Client: The target is a prophage protein with this sequence: MTEANLQRNNYEGLCLAPDSFANNIHDLLCAVVVLQMSDNDAIKRTGDEVLEFARCYAEAAAEKELSS

The starting binder is a 126-residue nanobody: QVQLQESGGGLVAAGGSLRLSCAASGNTFSIIYTGWYRQAPGKERELVASIIYDGRTGYADSVKGRFTISRDNAKNTVYLAMASLKPEDTAVYYCAALALGPGGLRPSSADDLFYWGQGTQVTVSS

A model of the two together, with the target as the first chain:
């Protein structure tokens, strides 16, 4: 595999392969739930940012599947 | 395990500038979020600026146009450039990171999700 192909299998250092993606998205969503339940507005806002990251990561994984 | 070390704080006159650094070590490849937070005496900790793995940034309204967050992936360091400093910017500044992977995000509470630095004091004199 070329260097470019290896980079397309990752999203900012996160593997897009199905097993790794599933574990990573599970951990991200658990963190979002905890962050968004906080009474602290800054921590809640961080939860919103992590959720948006999780959405983009899932989008990258879906796009990899379509281009394969 | 991720360790964070802040540096660059100090005493500065109002209107002055400082650049804070947050150097990461350990499993830095797993970091997906770095944020700068600050806490003044008697106040709650507040988010100042954040940067996500894909380069998107966020700022508190109170610092927009004056503070800039940036990242140097080669050095595993996140910076907070602070300009036009005001006395109300006086606080302990903390960097915090979220990381994935073994021993990563295993939440028991919101405060336990972050890897935190020890903090660096910024004091802005009038």
């Amino acid at each position: 595999m070329t260097e470019a192909n290896l980079q397309r299998n990752n999203y900012e250092g996160l593997c897009l392969a199905p097993d790794s993606f599933a574990n990573n998205i599970h951990d991200l969503l658990c963190a979002v739930v905890v962050l968004q339940m906080s009474d602290n507005d800054a921590i809640k806002r961080t939860g919103d940012e992590v959720l948006e990251f999780a959405r983009c990561y899932a989008e990258a994984a879906a796009e990899k599947e379509l281009s394969s | 395990q991720v360790q964070l070390q802040e540096s660059g704080g100090g005493l500065v006159a109002a209107g002055g500038s400082l650049r804070l650094s947050c150097a990461a070590s350990g499993n830095t490849f797993s970091i997906i979020y770095t944020g700068w937070y600050r806490q003044a005496p008697g106040k709650e900790r507040e988010l100042v600026a954040s940067i996500i793995y894909d380069g998107r940034t966020g700022y508190a309204d109170s610092v927009k146009g004056r503070f800039t967050i940036s990242r140097d992936n080669a050095k595993n360091t996140v910076y907070l450039a602070m300009a036009s400093l005001k006395p109300e910017d006086t606080a302990v500044y903390y960097c915090a990171a979220l990381a994935l992977g073994p021993g990563g995000l295993r939440p028991s509470s919101a405060d336990d999700l972050f890897y935190w630095g020890q903090g660096t004091q910024v004091t802005v004199s009038s």

How does it sit on the target?

Consultant: All the structures and binding outcomes here are computed, and none is measured. Numbering runs sequentially along each chain and follows no antibody scheme.

The nanobody meets a mostly helical surface with its three binding loops. In CDR1, Ile32 rests on target Leu28 and Phe53, while Tyr33 hydrogen-bonds to target Thr46. In CDR2, Ile52 and Tyr53 also meet target Phe53, Ser50 hydrogen-bonds to target Glu49, and Arg56 forms a salt bridge with target Glu52. In CDR3, Leu100, Leu113 and Phe114 cover a hydrophobic stretch that includes target Leu14, Leu28, Val34, Leu35 and Ile43. Framework residues Tyr37 and Leu47 add contacts around target Ala42 and Thr46.

Client: Binder isoleucine 32 to leucine: keep or toss, binding-wise?

Consultant: Either, as predicted binding is about the same. Leucine retains target Leu28 and trades target Phe53 for Val50, apparently an even exchange of hydrophobic partners. The starting design stays.

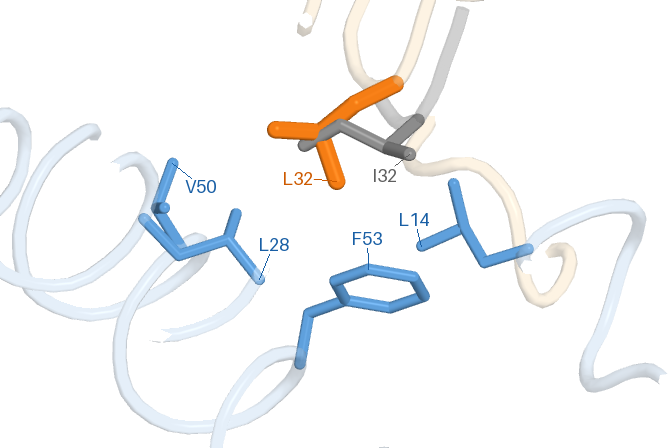
Isoleucine 32 to leucine, with the old side chain gray, the new one orange, and target Leu14, Leu28, Val50 and Phe53 blue. Each close-up shows one of several predicted models, with close polar atoms joined by dashes; the discussion ignores those that don't recur across predictions.

Client: Does phenylalanine 29 to tyrosine, with alanine 110 to threonine, strengthen or weaken the complex?

Consultant: It does neither in the prediction, so neither change is kept. Position 29 in CDR1 has no stable target contact with either ring. In CDR3, Ala110 grazes target Val34, Leu35 and Ile43, while threonine settles against Val34 with no evident benefit.

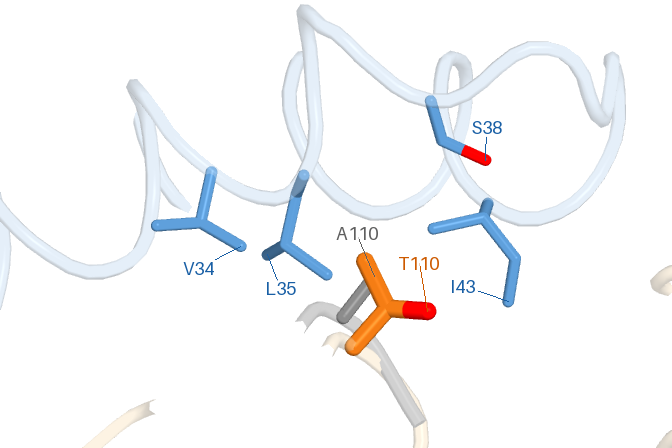
Alanine 110 to threonine, beside target Val34, Leu35, Ser38 and Ile43.

Client: Take tyrosine 33 to glutamate, serine 109 to leucine and phenylalanine 114 to tyrosine. Does that weaken or strengthen the association?

Consultant: It is predicted to weaken it, and the design is dropped. Beforehand, Tyr33 hydrogen-bonds to target Thr46, Ser109 in CDR3 skims target Val34, and Phe114 lies against target Leu35, Ile43 and Thr46. The new design cannot be placed reliably. Glutamate may be repelled by target Glu49, or tyrosine's hydroxyl may suit the hydrophobic patch poorly, but no single change can be blamed.

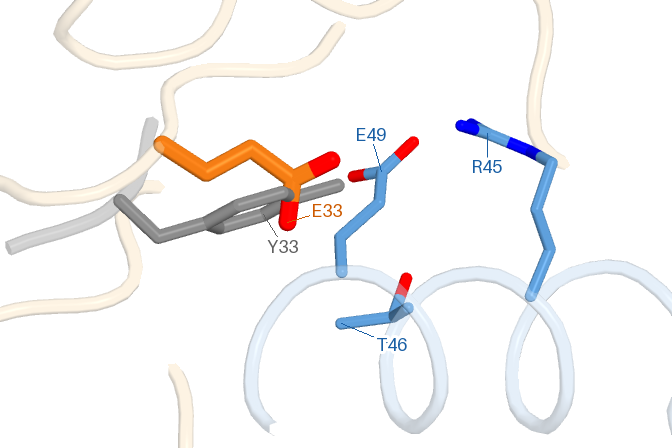
Tyrosine 33 to glutamate, beside target Arg45, Thr46 and Glu49.

Client: Can tyrosine 53 to methionine, with glycine 58 to asparagine, out-bind the best design so far?

Consultant: Yes, it is predicted to, and both CDR2 changes carry forward. Met53 keeps tyrosine's contacts with target Glu12 and Phe53 and adds Leu14, perhaps because a flexible, nonpolar chain fits there more easily. Asn58 brushes target Arg45 and Glu49, where glycine has no lasting contact. Either change could contribute.

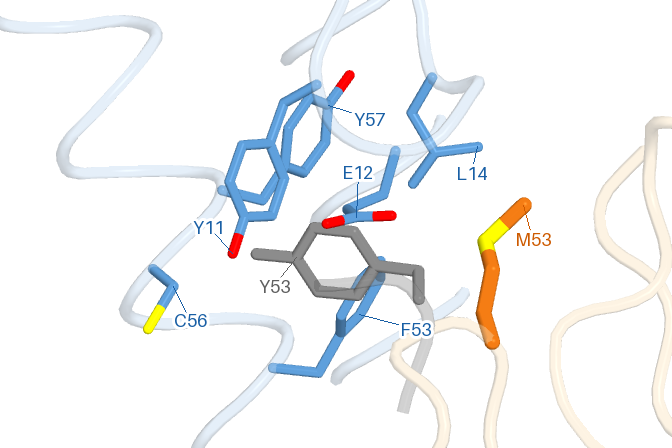
Tyrosine 53 to methionine, among target Tyr11, Glu12, Leu14 and Phe53.

Client: Judge isoleucine 32 to aspartate: does binding drop?

Consultant: Yes, predicted binding drops sharply, so Ile32 stays. In the best design so far it only grazes target Leu28 and Val50, yet with aspartate no dependable binding position emerges. A charge probably loses favorable contact with water among these hydrophobic residues and finds no partner in return.

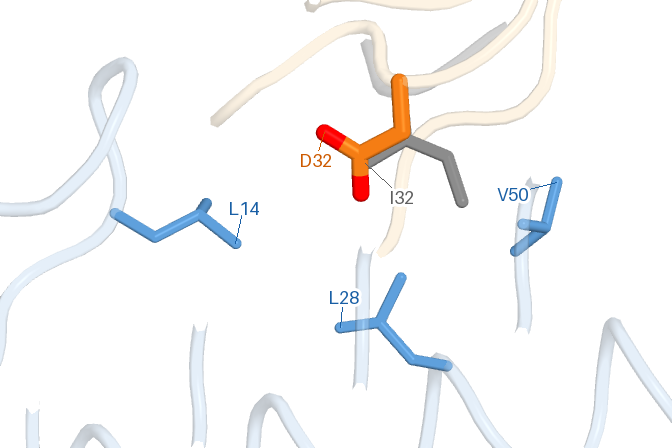
Isoleucine 32 to aspartate, overlaid on the earlier design's pose near target Leu14, Leu28 and Val50.

Client: Isoleucine 52 to proline, threonine 57 to glycine and leucine 98 to phenylalanine: keep or toss?

Consultant: Toss, because modelled binding worsens. Ile52 rests on target Glu49, Thr57 in CDR2 has no regular target partner, and Leu98 in CDR3 just reaches target Leu35. The new contacts are uncertain. Proline and glycine could unsettle the CDR2 backbone, or phenylalanine could crowd the interface.

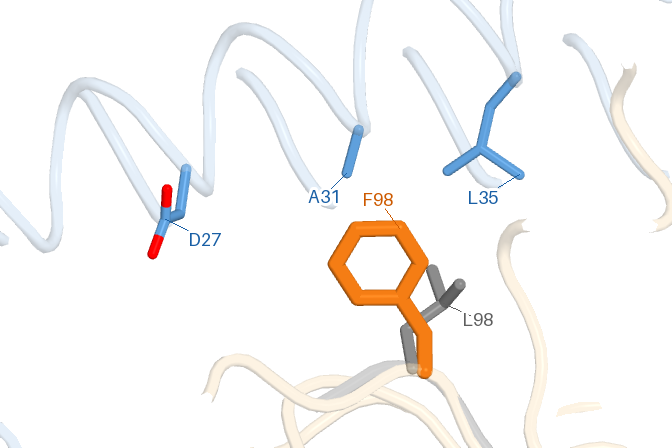
Leucine 98 to phenylalanine, overlaid on the earlier design's pose near target Asp27, Ala31 and Leu35.

Client: Does arginine 56 to asparagine strengthen or weaken the complex?

Consultant: Neither, by the prediction. Arg56 leans on target Glu52, and the shorter, neutral asparagine gives up that contact, which suggests it is dispensable. Arg56 remains in the best design so far.

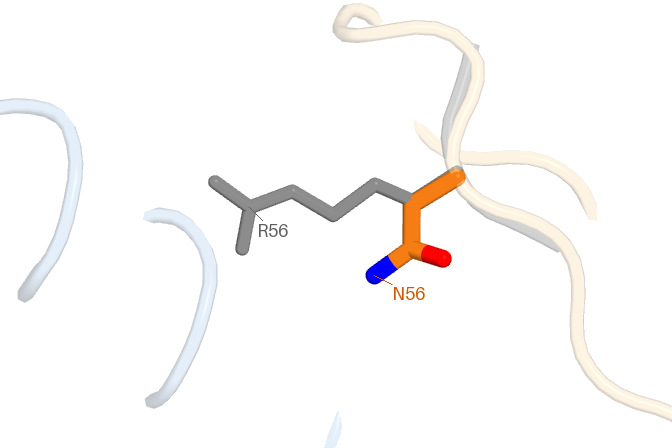
Arginine 56 to asparagine, with the old binder overlaid on the new pose and no target residue near enough to draw.

Client: Does leucine 105 to glycine weaken or strengthen the association?

Consultant: It is expected to do neither, and is not adopted. In CDR3, Leu105 lies against target Asp27, and glycine loses that contact. Meanwhile binder Arg56 gains a salt bridge to target Glu49. That may compensate, or a leucine against a charged residue may simply be worth little.

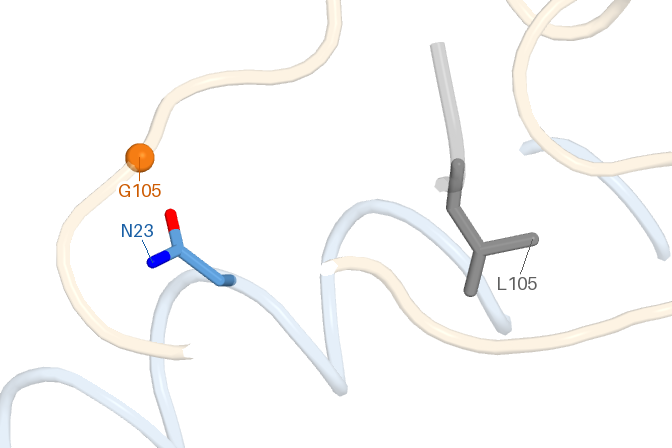
Leucine 105 to glycine near target Asn23, with the old binder overlaid on the new pose.

Client: Can a design with isoleucine 32 to tyrosine, arginine 56 to lysine and alanine 110 to tryptophan out-bind the best design so far?

Consultant: No, its predicted binding falls far short, and it is discarded. Before the changes, Ile32 lightly meets target Leu28 and Val50, Arg56 meets target Glu52, and Ala110 skims target Val34. Afterward, there is no trustworthy arrangement to inspect. Since position 56 tolerates asparagine, crowding by one or both large rings seems the likelier cause.

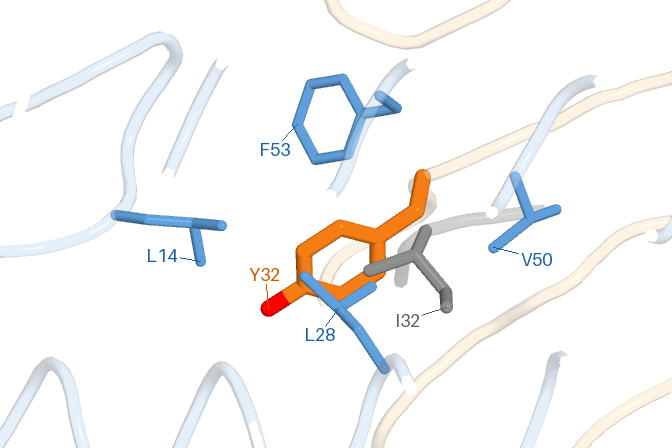
Isoleucine 32 to tyrosine, among target Leu14, Leu28, Val50 and Phe53.

Client: Judge leucine 105 to serine with serine 109 to glycine: does binding drop?

Consultant: No, computed binding holds steady, and the best design so far stands. Position 105 lets go of target Asp27, and position 109 loses its faint touch on target Val34. Binder Leu113 shifts from target Ala31 and Val34 to Asp27, while binder Ile32 and Leu98 pick up target Leu14 and Ala31, respectively. The gains and losses appear to balance.

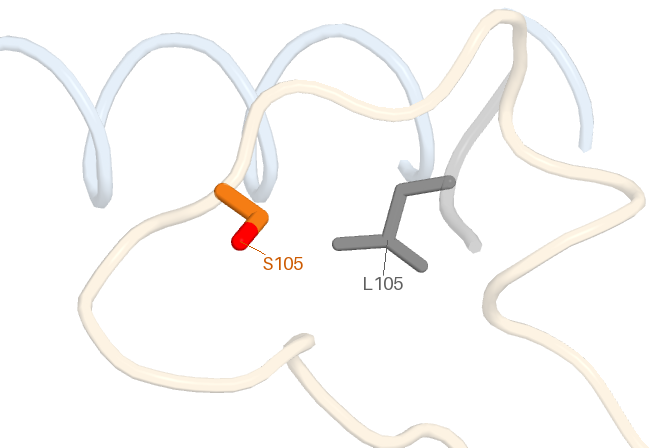
Leucine 105 to serine, with the old binder overlaid on the new pose and no target residue within drawing range.

Client: Serine 50 to tyrosine and leucine 105 to phenylalanine: keep or toss?

Consultant: Either. Predicted binding is essentially unaffected, so they are not carried forward. Ser50 has no persistent contact at this stage, whereas tyrosine presses against target Glu49 and hydrogen-bonds to it. Position 105 moves from target Asp27 to Cys30, and binder Arg56 gains a salt bridge to target Glu49 and a hydrogen bond to its backbone. Such polar bonds compete with water, which may explain the lack of benefit.

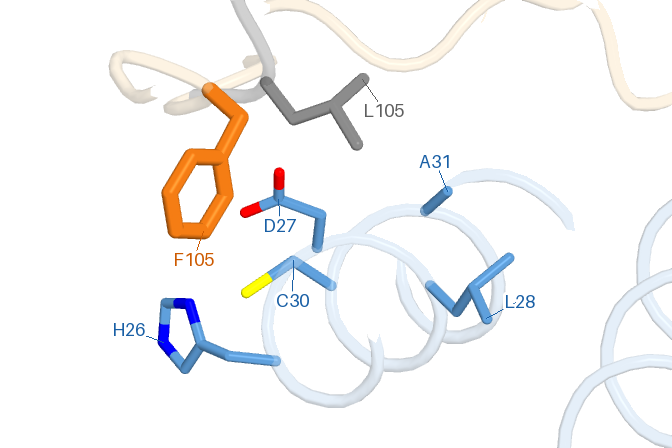
Leucine 105 to phenylalanine, beside target His26, Asp27, Cys30 and Ala31.

Client: Does phenylalanine 29 to serine strengthen or weaken the complex?

Consultant: It strengthens the modelled complex, and Ser29 is kept. Neither residue holds a contact with the target, so the effect looks indirect. Binder Asp54 gains a hydrogen bond to target Tyr11, while binder Leu105 and Phe114 gain packing on target Ala31 and Thr46, respectively. Removing the ring, which tyrosine retains, may let CDR1 settle differently, though the contacts do not show how.

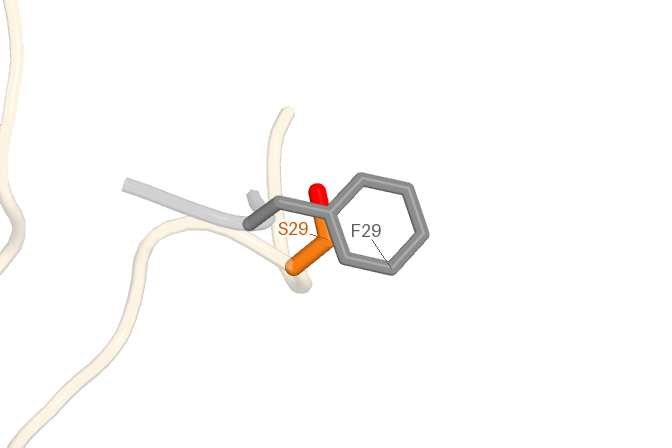
Phenylalanine 29 to serine, with no target residue close enough to show.

Client: Take tyrosine 33 to phenylalanine, isoleucine 52 to leucine and arginine 56 to lysine. Does that weaken or strengthen the association?

Consultant: It strengthens the predicted association greatly, and all three carry forward. Phe33 gives up the hydrogen bond to target Thr46 but lies against Thr46, Glu49 and Val50. Leu52 keeps target Phe53 and releases Glu49. Lys56 loses arginine's salt bridge, only brushing target Glu52 and Cys56.

Elsewhere, binder Ile32 gains target Val50, Met53 trades target Glu12 for Tyr11, and Pro107 gains target Val34. Better hydrophobic packing plausibly outweighs the lost polar bonds, but the credit belongs to the three changes together.

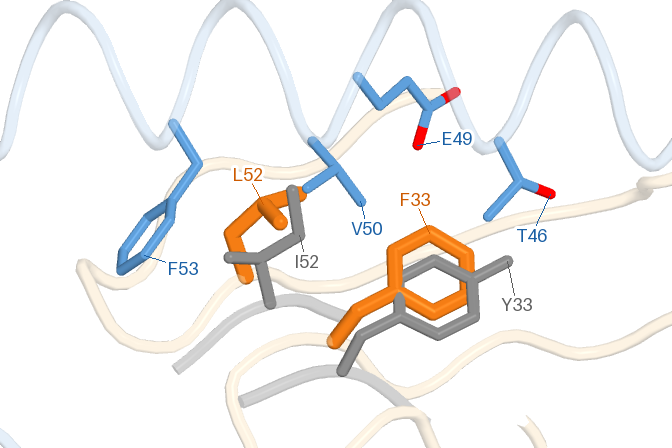
Tyrosine 33 to phenylalanine and isoleucine 52 to leucine, beside target Thr46, Glu49, Val50 and Phe53.

Client: Can phenylalanine 33 to leucine, glycine 104 to lysine and leucine 105 to glutamate together out-bind the best design so far?

Consultant: No, the design falls far short in the prediction and is set aside. Leu33 retains target Thr46 but loses Glu49 and Val50, and neighboring binder Ile32 loses target Leu28 and Phe53. In CDR3, Gly104's light touch and Leu105's packing on target Asp27 both disappear. The missing ring may loosen CDR1 packing, and Glu105 may be repelled by target Asp27.

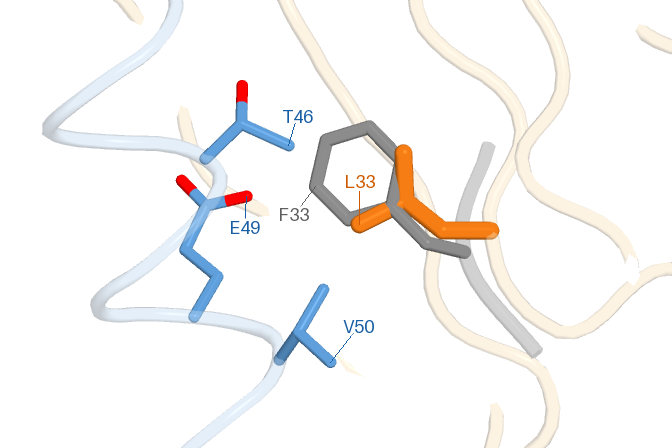
Phenylalanine 33 to leucine, beside target Thr46, Glu49 and Val50.

Client: Judge serine 30 to glycine with leucine 98 to isoleucine: does binding drop?

Consultant: No, predicted binding climbs, and both are kept. Position 30 in CDR1 has no stable target contact either way. Ile98 grazes target Leu35 and Val50 as leucine does, and now Thr46 too. Binder Pro107 gains target Cys30, while Phe33 loses target Glu49. The loops may sit more comfortably, but these small shifts do not clearly explain the gain.

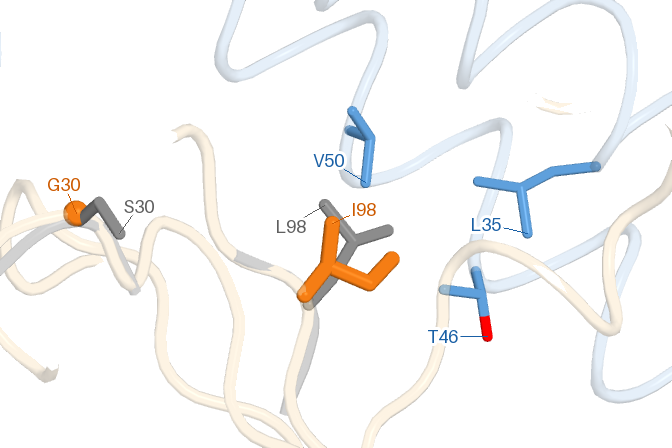
Leucine 98 to isoleucine and serine 30 to glycine, with target Leu35, Thr46 and Val50.

Client: Aspartate 54 to glutamate and leucine 100 to aspartate: keep or toss?

Consultant: Toss, as computed binding worsens greatly. In CDR2, Glu54 preserves the contacts with target Tyr11 and Phe53 and adds Asn10. Leu100 spans target Leu14, Asn24, Asp27 and Leu28, whereas aspartate packs only against Leu14 and puts its negative charge near target Asp27. Binder Ile32 also loses target Leu14, Leu28 and Val50. Repulsion and lost packing make Asp100 the likelier culprit, although it is not tested alone.

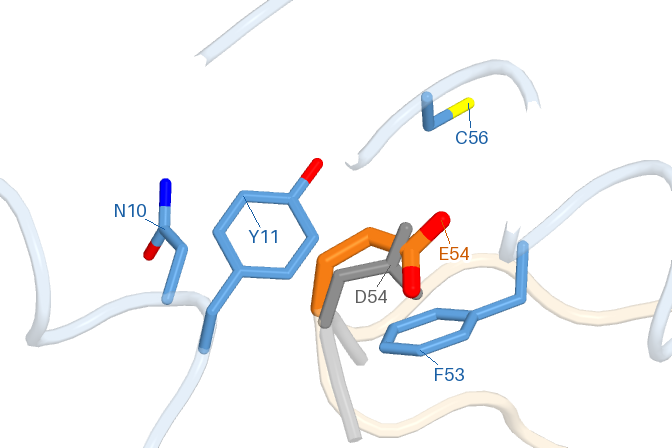
Aspartate 54 to glutamate, beside target Asn10, Tyr11, Phe53 and Cys56.

Client: Does proline 107 to tryptophan, with phenylalanine 114 to glutamine, strengthen or weaken the complex?

Consultant: It weakens the predicted complex, so neither CDR3 change is kept. Trp107 meets target Ala31 instead of Cys30 and Val34, and binder Leu105 loses its backbone hydrogen bond to target Asp27. Gln114 holds none of phenylalanine's contacts with target Leu35, Ile43 and Thr46. A polar side chain probably covers that patch poorly, and losing proline may also reshape the loop.

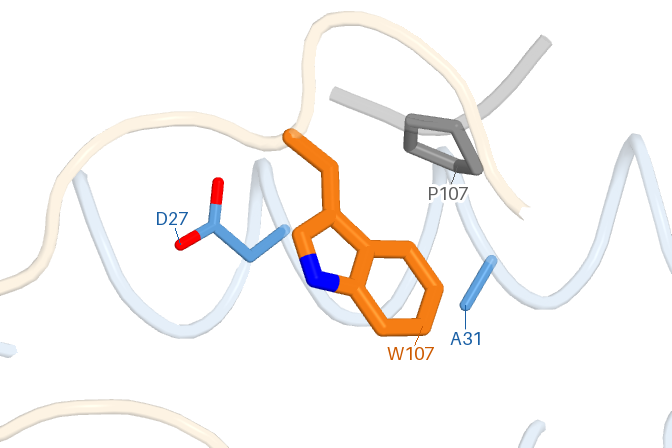
Proline 107 to tryptophan near target Asp27 and Ala31, with the old binder overlaid on the new pose.

Client: Does isoleucine 98 to arginine, with alanine 110 to glycine, weaken or strengthen the association?

Consultant: It is predicted to weaken it severely, and both are rejected. Ile98 sits lightly by target Leu35, Thr46 and Val50, and Ala110 by target Val34, Leu35 and Ile43. The new design has no reliable placement. Arginine probably brings too much bulk and charge into a largely nonpolar space, and glycine may loosen CDR3.

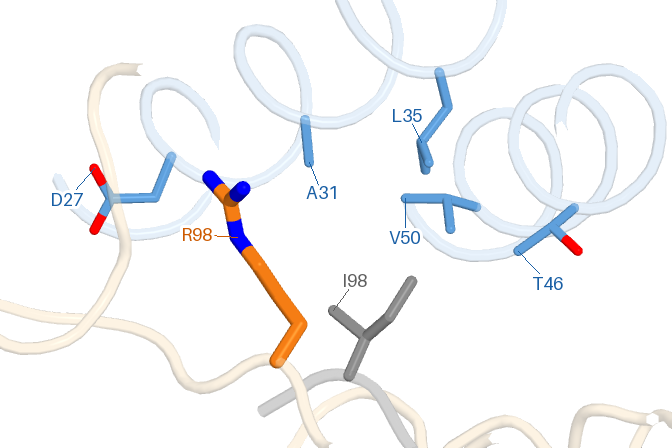
Isoleucine 98 to arginine, among target Asp27, Ala31, Leu35, Thr46 and Val50.

Client: Can a design with aspartate 54 to glycine, leucine 105 to phenylalanine and phenylalanine 114 to valine out-bind the best design so far?

Consultant: No, its modelled binding falls far short, and it is dropped. Gly54 exchanges packing on target Tyr11 and Phe53 for faint contact with Glu12 and Phe53, while binder Met53 loses target Tyr11 and Gly13. Phe105 still meets target Asp27, but without the backbone hydrogen bond. Val114 hardly reaches target Leu35 and misses Ile43 and Thr46. Since an earlier design tolerates Phe105, the two smaller residues are the stronger suspects.

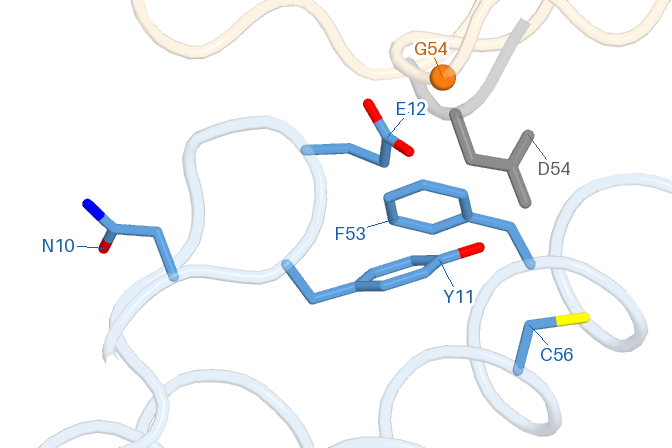
Aspartate 54 to glycine, beside target Asn10, Tyr11, Glu12 and Phe53.

Client: Which design is best overall?

Consultant: The one combining Ser29, Gly30, Phe33, Leu52, Met53, Lys56, Asn58 and Ile98. It is predicted to bind far better than the starting design, and its interface is modelled with confidence.

Its sequence is: QVQLQESGGGLVAAGGSLRLSCAASGNTSGIIFTGWYRQAPGKERELVASILMDGKTNYADSVKGRFTISRDNAKNTVYLAMASLKPEDTAVYYCAAIALGPGGLRPSSADDLFYWGQGTQVTVSS

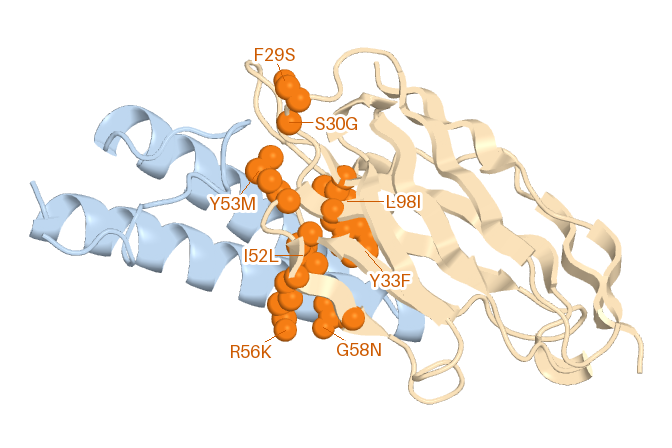
The whole final complex, with the target pale blue, the binder pale orange, and side chains that differ from the start as orange spheres.

Client: So what does this target want from a binder?

Consultant: The predictions favor well-fitted hydrophobic side chains across its helices. Binder Ile32 and Leu100 supply medium-sized aliphatic groups for target Leu14 and Leu28, and leucine also serves at 32 in the starting design. Phenylalanine is favored at 33, over target Thr46 and Val50, and at 114, over target Leu35, Ile43 and Thr46. Binder Leu52, Met53 and Asp54 surround target Phe53, while Pro107 and Leu113 cover target Val34.

Polar links accompany that packing: binder Tyr37 to target Thr46, Ser50 to target Glu49, and both Arg106 and the Leu105 backbone to target Asp27. The side chains at binder positions 56 and 105 look forgiving, and serine is favored over phenylalanine at 29 even without a target contact.

The predictions argue against aspartate at binder position 32. With less certainty, because these changes come in groups, they also disfavor charge at 33, 98 or 100, large rings at 32, 98, 107 or 110, proline at 52, and smaller or more polar replacements for Phe33 and Phe114.